# Redesigning a minibinder against an archaeal AsnC/Lrp protein

The target is an archaeal transcription regulator AsnC/Lrp ligand binding domain-containing protein.

Target sequence: MAYGVLLLKVEWKNLREVIKKVAELEKVVDVFPVYGEYDVVVIIEGEDYAEIATITSEVNGYRGVKRSETLVAG

Starting binder sequence: HRIAVDVATEEQVERRKRVFPDAPVREFDIEAESEDAAILEADRIGRRAYREFRRESGSGVQVSPMLVPGKDGKTFRVVAMALPFSSQ

In silico complex, binder last:
């Protein structure tokens, strides 16, 4: 198992939608809003780092996601 | 404008602390007439915490203001956690 932390910058009008969609992903164990340069924190538990990268690529394509940064814990 | 308060359980707060074990945390007990009122107060607390953590860090920081409702619906705990955005 591997853990990843994904930081998302989102259009503020899409914040709730993005959080809801991300929360539906099986491998996402937590998602919550923050104040700062980024708007949302996502915690991902994947089988390996390749799976985490696949999930982050998918989330990065959601409507309203302006950019992302991935931190991998391991 | 944008409210970044997350209504959280004690279990969620503890999990987030385990994921970010070195994160600074400030905790506050508040009273409010409703959860909606508590969210607004937690927002004010969270924005203040953000400004203070940003001043202390000298760089970008993320702050998560979490609201944990008490059993009586009138007492709440606010947990403001400063999250790093850079990795080693």
């Amino acid at each position: 198992m591997a853990y990843g932390v994904l930081l998302l910058k989102v259009e503020w009008k899409n914040l709730r939608e993005v959080i809801k969609k991300v929360a539906e992903l099986e491998k996402v164990v937590d998602v919550f809003p923050v104040y700062g340069e980024y708007d949302v924190v996502v915690i991902i538990e994947g089988e390996d780092y390749a799976e985490i990268a696949t999930i982050t690529s998918e989330v990065n394509g959601y409507r309203g996601v302006k950019r992302s940064e991935t931190l991998v814990a391991g | 404008h944008r409210i970044a308060v997350d209504v959280a359980t004690e279990e969620q707060v503890e999990r987030r602390k385990r994921v970010f074990p070195d994160a600074p945390v400030r905790e506050f007990d508040i009273e409010a007439e409703s959860e909606d009122a508590a969210i607004l107060e937690a927002d004010r607390i969270g924005r203040r915490a953000y400004r203070e953590f940003r001043r202390e860090s000298g760089s970008g920081v993320q702050v998560s203001p979490m609201l944990v409702p008490g059993k009586d619906g009138k007492t709440f705990r606010v947990v403001a956690m400063a999250l790093p955005f850079s990795s080693q």

Every structure and every effect on binding described here comes from computation, not experiment.

## A4W+Y50D+G70S

The starting binder is the first parent. Its loop residue A4 lies against target P33, V34 and Y35, with a backbone hydrogen bond to Y35. Binder Y50, in helix 2, contacts target Y35 and G36, while G70 has no steady partner.

The combination is predicted to weaken binding and is dropped. W4 reaches target L15 and D39, but its backbone bond disappears, as does the salt bridge from binder R2 to target D39. D50 keeps only Y35. Lost polar contacts may outweigh the added surface.

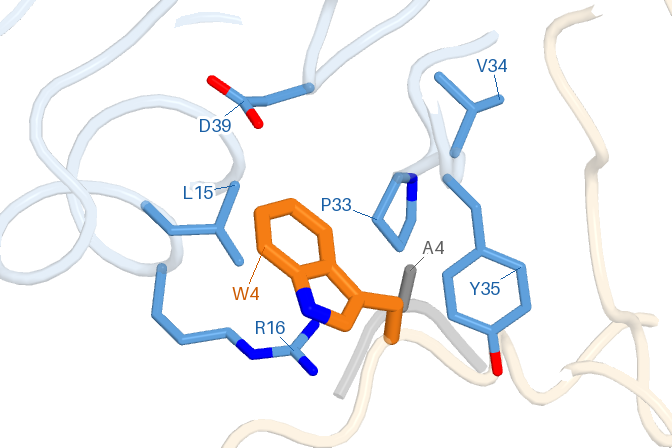
A4W beside target L15, P33, V34, Y35 and D39, with the old side chain gray, the new one orange and target residues blue. Throughout, dashed lines are the polar contacts of just the one model drawn; the text follows the consensus of the predictions, so the two can differ.

## A4W+Y50D+A80V

The same changes near target Y35 now accompany one at binder A80, a strand 3 residue without steady target contact. Again there is a predicted loss. W4 reaches target L15, V80 finds no partner, and the same backbone bond and salt bridge vanish. Suspicion falls on the shared pair, without singling out either member.

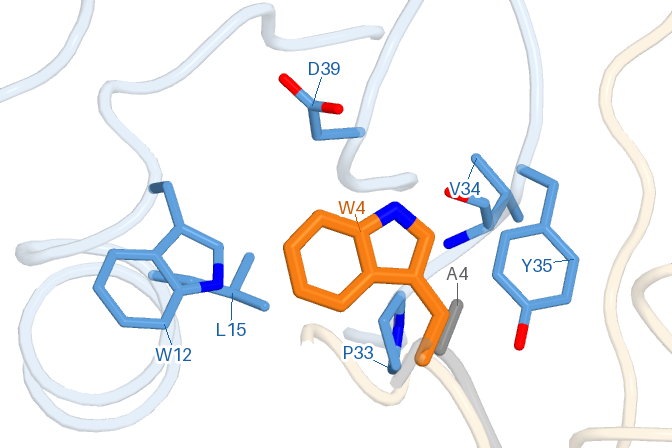
A4W with target W12, L15, P33, V34, Y35 and D39.

## D43S+R47L

In binder helix 2, D43 hydrogen-bonds to target Y35 and R47 rests against it. Replacing both is predicted to be tolerated, and the parent stays. S43 loses contact and binder A4 lets go of Y35, but L47 and binder I3 meet the tyrosine, perhaps compensating with nonpolar surface.

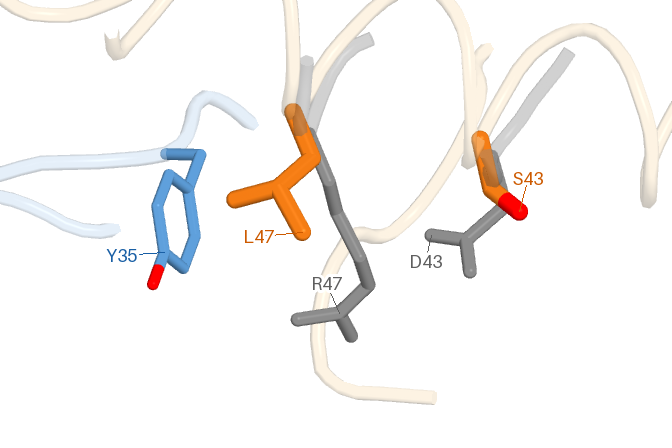
R47L and D43S beside target Y35.

## R2Y+A4S+D43E

Binder R2 pairs with target D39 and hydrogen-bonds to the V34 backbone, while A4 and D43 both bond to target Y35. Predicted binding is essentially unchanged, so the parent is retained. Neither Y2 nor E43 holds a contact, and S4 merely leans on V34 and Y35. Those polar links appear dispensable here.

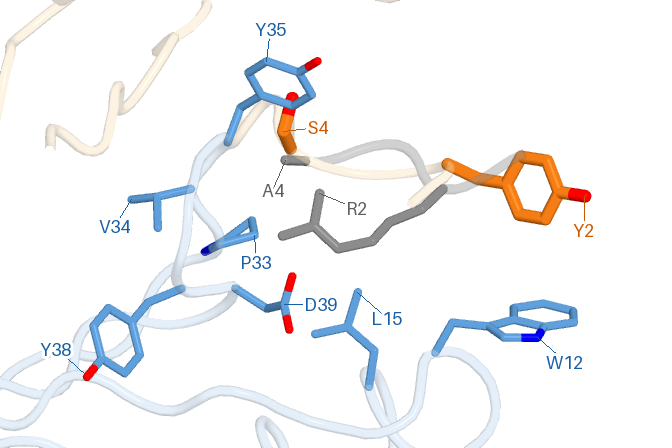
R2Y and A4S near target P33, V34, Y35 and D39.

## D6S+R16M+V63I

Binder D6 touches target F32 and P33. Binder R16, in helix 1, contacts target F32 and forms a salt bridge with D30, while V63 in strand 2 pairs backbone to backbone with target Y35.

These changes are predicted to diminish binding and are discarded. The binder docks differently: S6 keeps only F32, M16 meets F32 and I43, and I63 disengages. Losing the charge pair and backbone pairing plausibly loosens the original arrangement.

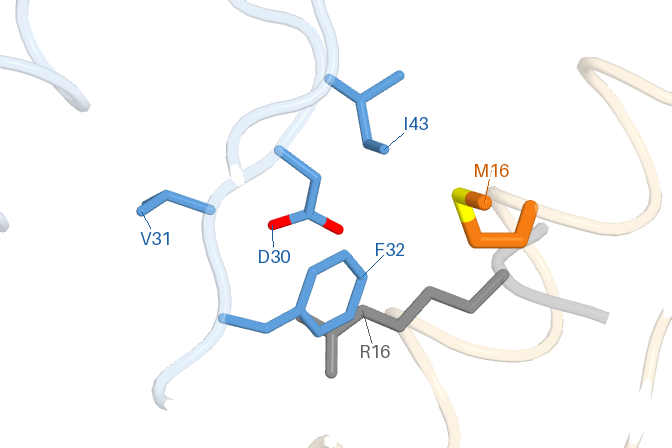
R16M with target D30, V31, F32 and I43.

## V63F+S86M

Binder V63 supplies that backbone bond to target Y35, whereas loop residue S86 has no steady contact. The result is a large predicted loss. The binder shifts, F63 settles against target F32 and V34, and the Y35 pairing passes to binder Q62. M86 only grazes target L71. The bulky ring may push the strand out of register.

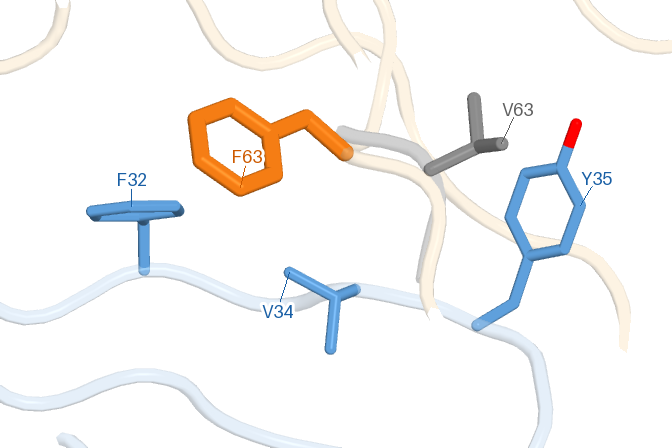
V63F beside target F32, V34 and Y35.

## R2M+D6S+L83Y

In the parent, R2 engages target V34 and D39, D6 touches F32 and P33, and L83 in strand 3 lies on F32. This set is predicted to be very damaging. M2 contacts target L15, S6 nearly disengages, and Y83 stays on F32. Since an earlier design tolerates losing R2, disturbance around F32 seems the likelier cause.

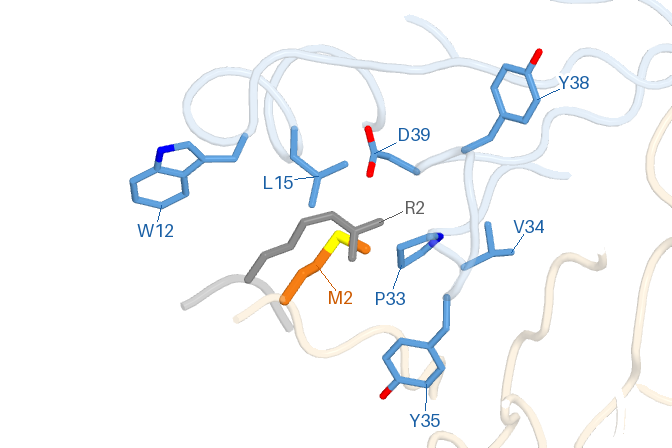
R2M near target W12, L15, V34 and D39.

## R16S+Y50L+Q62L

Binder R16 contacts target D30 and F32, and Y50 covers Y35 and G36. Q62, in binder strand 2, lies along target V34 and Y38 and hydrogen-bonds to the E37 and Y38 backbone.

The design is computed to be strongly unfavorable. S16 is nearly out of reach, and L50 keeps only Y35. L62 touches target L7 and the G36–Y38 loop, but its side chain cannot hydrogen-bond. Removing polar anchors at separate sites probably explains the loss.

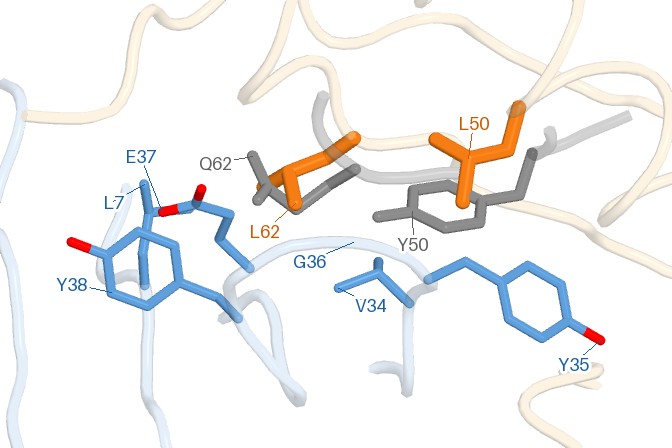
Q62L and Y50L with target L7 and the loop from V34 to Y38.

## A4M+F20Y+S64W

Binder A4 borders target P33–Y35, loop residue F20 sits on V5 and I43, and S64 in strand 2 faces F32. Enlarging all three is predicted to weaken binding greatly. M4 reaches target L15 but loses its backbone bond, and Y20 disengages. W64 stays on F32 while binder D6 and R16 leave it, suggesting crowding. The new hydroxyl at 20 may also suit its nonpolar patch poorly.

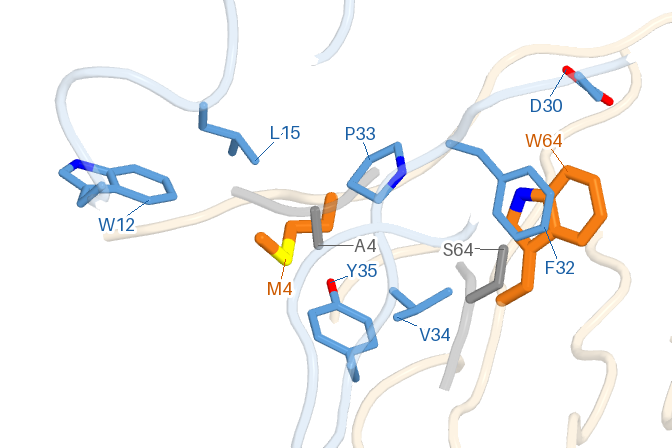
A4M and S64W with target L15, F32, P33, V34 and Y35.

## I3W+G46V+F85Y

Binder I3 and G46 only brush target Y35, and F85 skims L7, E69 and L71. The changes are computed to be neutral and are not kept. W3 and V46 now press on Y35, while Y85 remains peripheral. Binder A4 loses its backbone bond and R2 its salt bridge, so gains and losses may cancel.

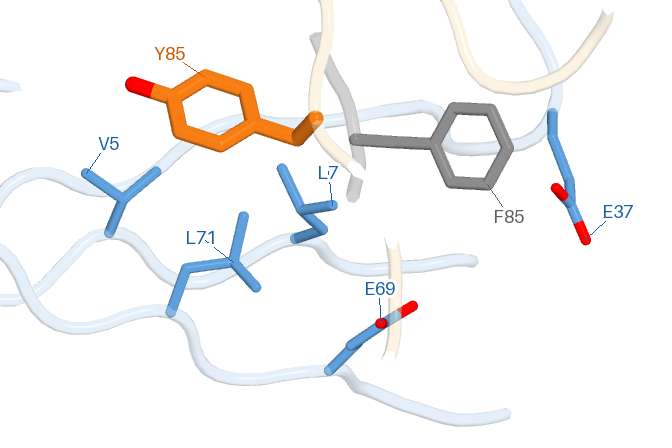
F85Y near target V5, L7, E37, E69 and L71.

## Y50D+P65A

Binder Y50 contacts target Y35 and G36, and P65 in strand 2 also touches Y35. This pair is predicted to strengthen binding and becomes the parent. Both smaller residues still touch Y35, so the contacts offer little explanation. Removing proline might relax the strand, but neither change is tested alone. Y50D, present in two earlier losses, evidently depends on its company.

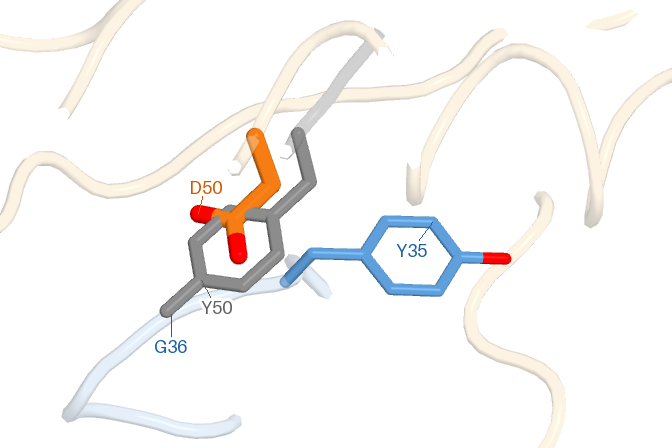
Y50D beside target Y35 and G36.

## A4W+G70S+F85L

In the new parent, A4 still adjoins target P33–Y35 and bonds to Y35, G70 has no steady partner, and F85 grazes target L71. The changes are predicted to boost binding, and all are carried forward.

This time W4 keeps the backbone bond, reaches target W12 and hydrogen-bonds to D39. L85 meets target L7 and Y38, while S70 adds no contact. Tryptophan may pay off when it fits without displacing the backbone, though L85 could share the credit.

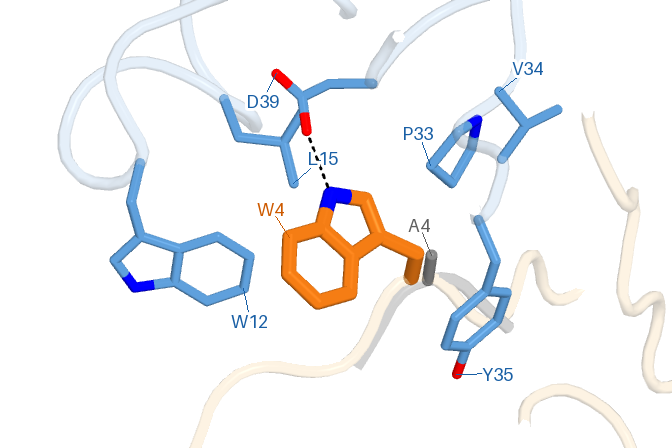
A4W among target W12, L15, P33, V34, Y35 and D39.

## F20Y+D43H+R47G

Binder F20 rests on target V5, while D43 and R47 hold target Y35. Here the predicted loss is large. Y20 hardly touches the target, H43 contacts Y35 without a hydrogen bond, and G47 contributes nothing. Binder W4 also loses its bonds to Y35 and D39. Tyrosine again looks ill-suited at 20, and glycine may destabilize helix 2.

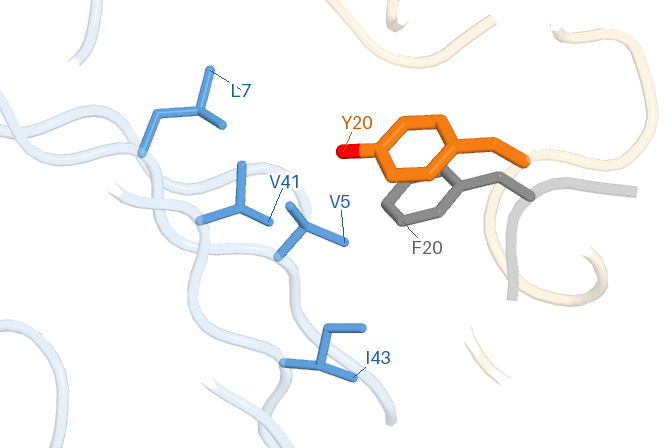
F20Y near target V5, L7, V41 and I43.

## V19L+A80V+P84R

Binder V19, in helix 1, contacts target I43. In strand 3, A80 has no steady partner and P84 brushes target L71. The set is predicted to be advantageous and becomes the parent.

L19 stays on I43, where binder F20 joins it after leaving V5, and W4 gains target L15. V80 and R84 make no steady contact. The longer leucine may fill this hydrophobic patch better, though indirect effects of the other changes remain possible.

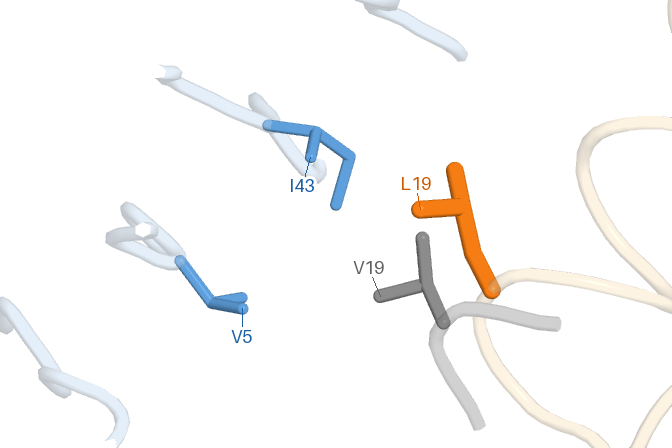
V19L beside target V5 and I43.

## R2A+G46R+S87F

Binder R2 now lies against target W12, G46 skims Y35, and S87 in the terminal loop hydrogen-bonds to E69. These replacements are predicted to diminish binding and are dropped. A2 almost disengages, R46 reaches Y35, and F87 trades the hydrogen bond for contact with target L71. Binder W4 loses P33 and its Y35 backbone bond, perhaps because R46 intrudes.

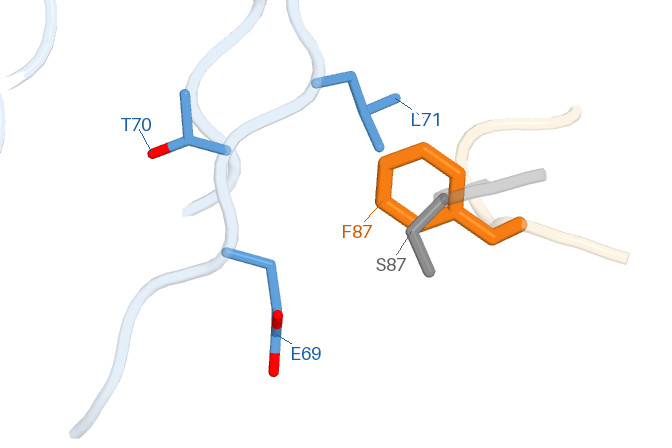
S87F with target E69, T70 and L71.

## D6W+F20I+L85I

Binder D6 touches target P33, F20 touches I43, and L85 now sits on V5, L7 and V41. The combination is computed to be highly unfavorable. Each replacement keeps those partners, with W6 adding target I19 and I85 adding L71. Binder W4 loses L15 and S87 its bond to E69, but the contacts do not readily explain so large a loss.

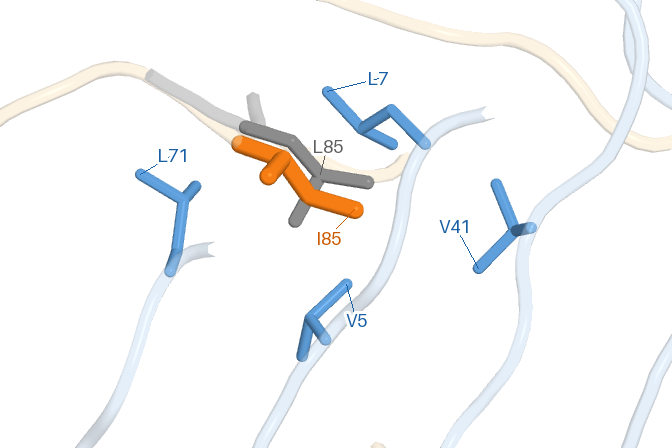
L85I with target V5, L7, V41 and L71.

## G46Y+Q62E+V63E

Binder G46 lies just off target Y35, Q62 bonds to the E37 and Y38 backbone, and V63 pairs with Y35. The design is predicted to weaken binding severely. Both glutamates preserve those bonds, but E62 puts negative charge near target E37. Y46 contacts Y35, while binder W4 loses L15, P33 and its backbone bond. Repulsion and crowding are both plausible.

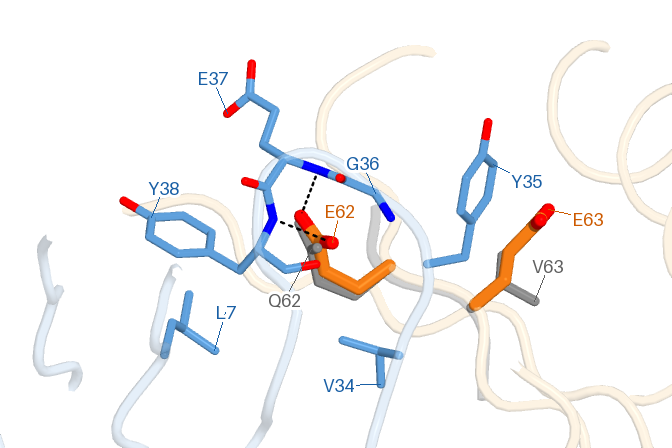
Q62E and V63E along the target loop from V34 to Y38.

## What the target wants from a binder

The best design carries A4W+V19L+Y50D+P65A+G70S+A80V+P84R+F85L. It is predicted to bind far more strongly than the start, with a confidently modelled interface.

Final binder sequence: HRIWVDVATEEQVERRKRLFPDAPVREFDIEAESEDAAILEADRIGRRADREFRRESGSGVQVSAMLVPSKDGKTFRVVVMALRLSSQ

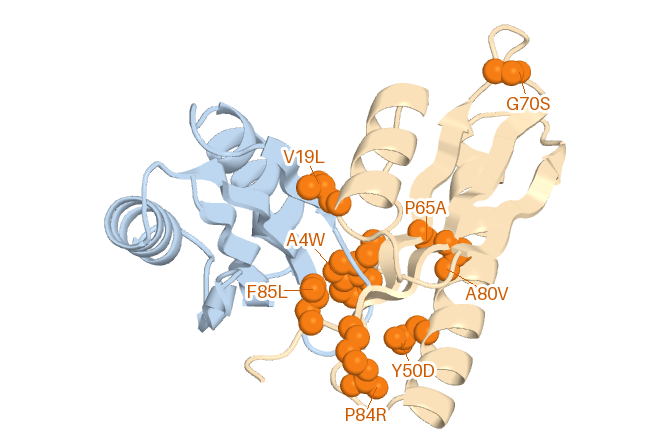
The final complex, with the target pale blue, the binder pale orange and side chains that differ from the start as orange spheres.

The predictions favor an interface centered on the target's V34–Y38 loop. Binder V63 pairs with the Y35 backbone, and Q62 supplies a neutral amide to the backbone of E37 and Y38. Tryptophan at binder position 4 suits the surface around target W12, L15 and D39, provided its backbone bond to Y35 survives. Binder positions 43, 47, 50 and 65 surround Y35 and accept some variation.

Elsewhere, the predictions favor binder R16, alongside R15, opposite target D30, and hydrophobic L19 and F20 on target I43. Binder L85 suits target V5, L7 and V41, and S87 offers a hydroxyl to E69. Around target F32, they favor leaving binder S64 and L83, and nearby D6, unchanged.

Every design carries several changes, so the cautions are inferences: avoid larger side chains at binder position 63, aromatics at 6, 64 or 83, tyrosine at 20, loss of R16, and negative charge near target E37. Extra contact alone does not reliably bring a predicted gain.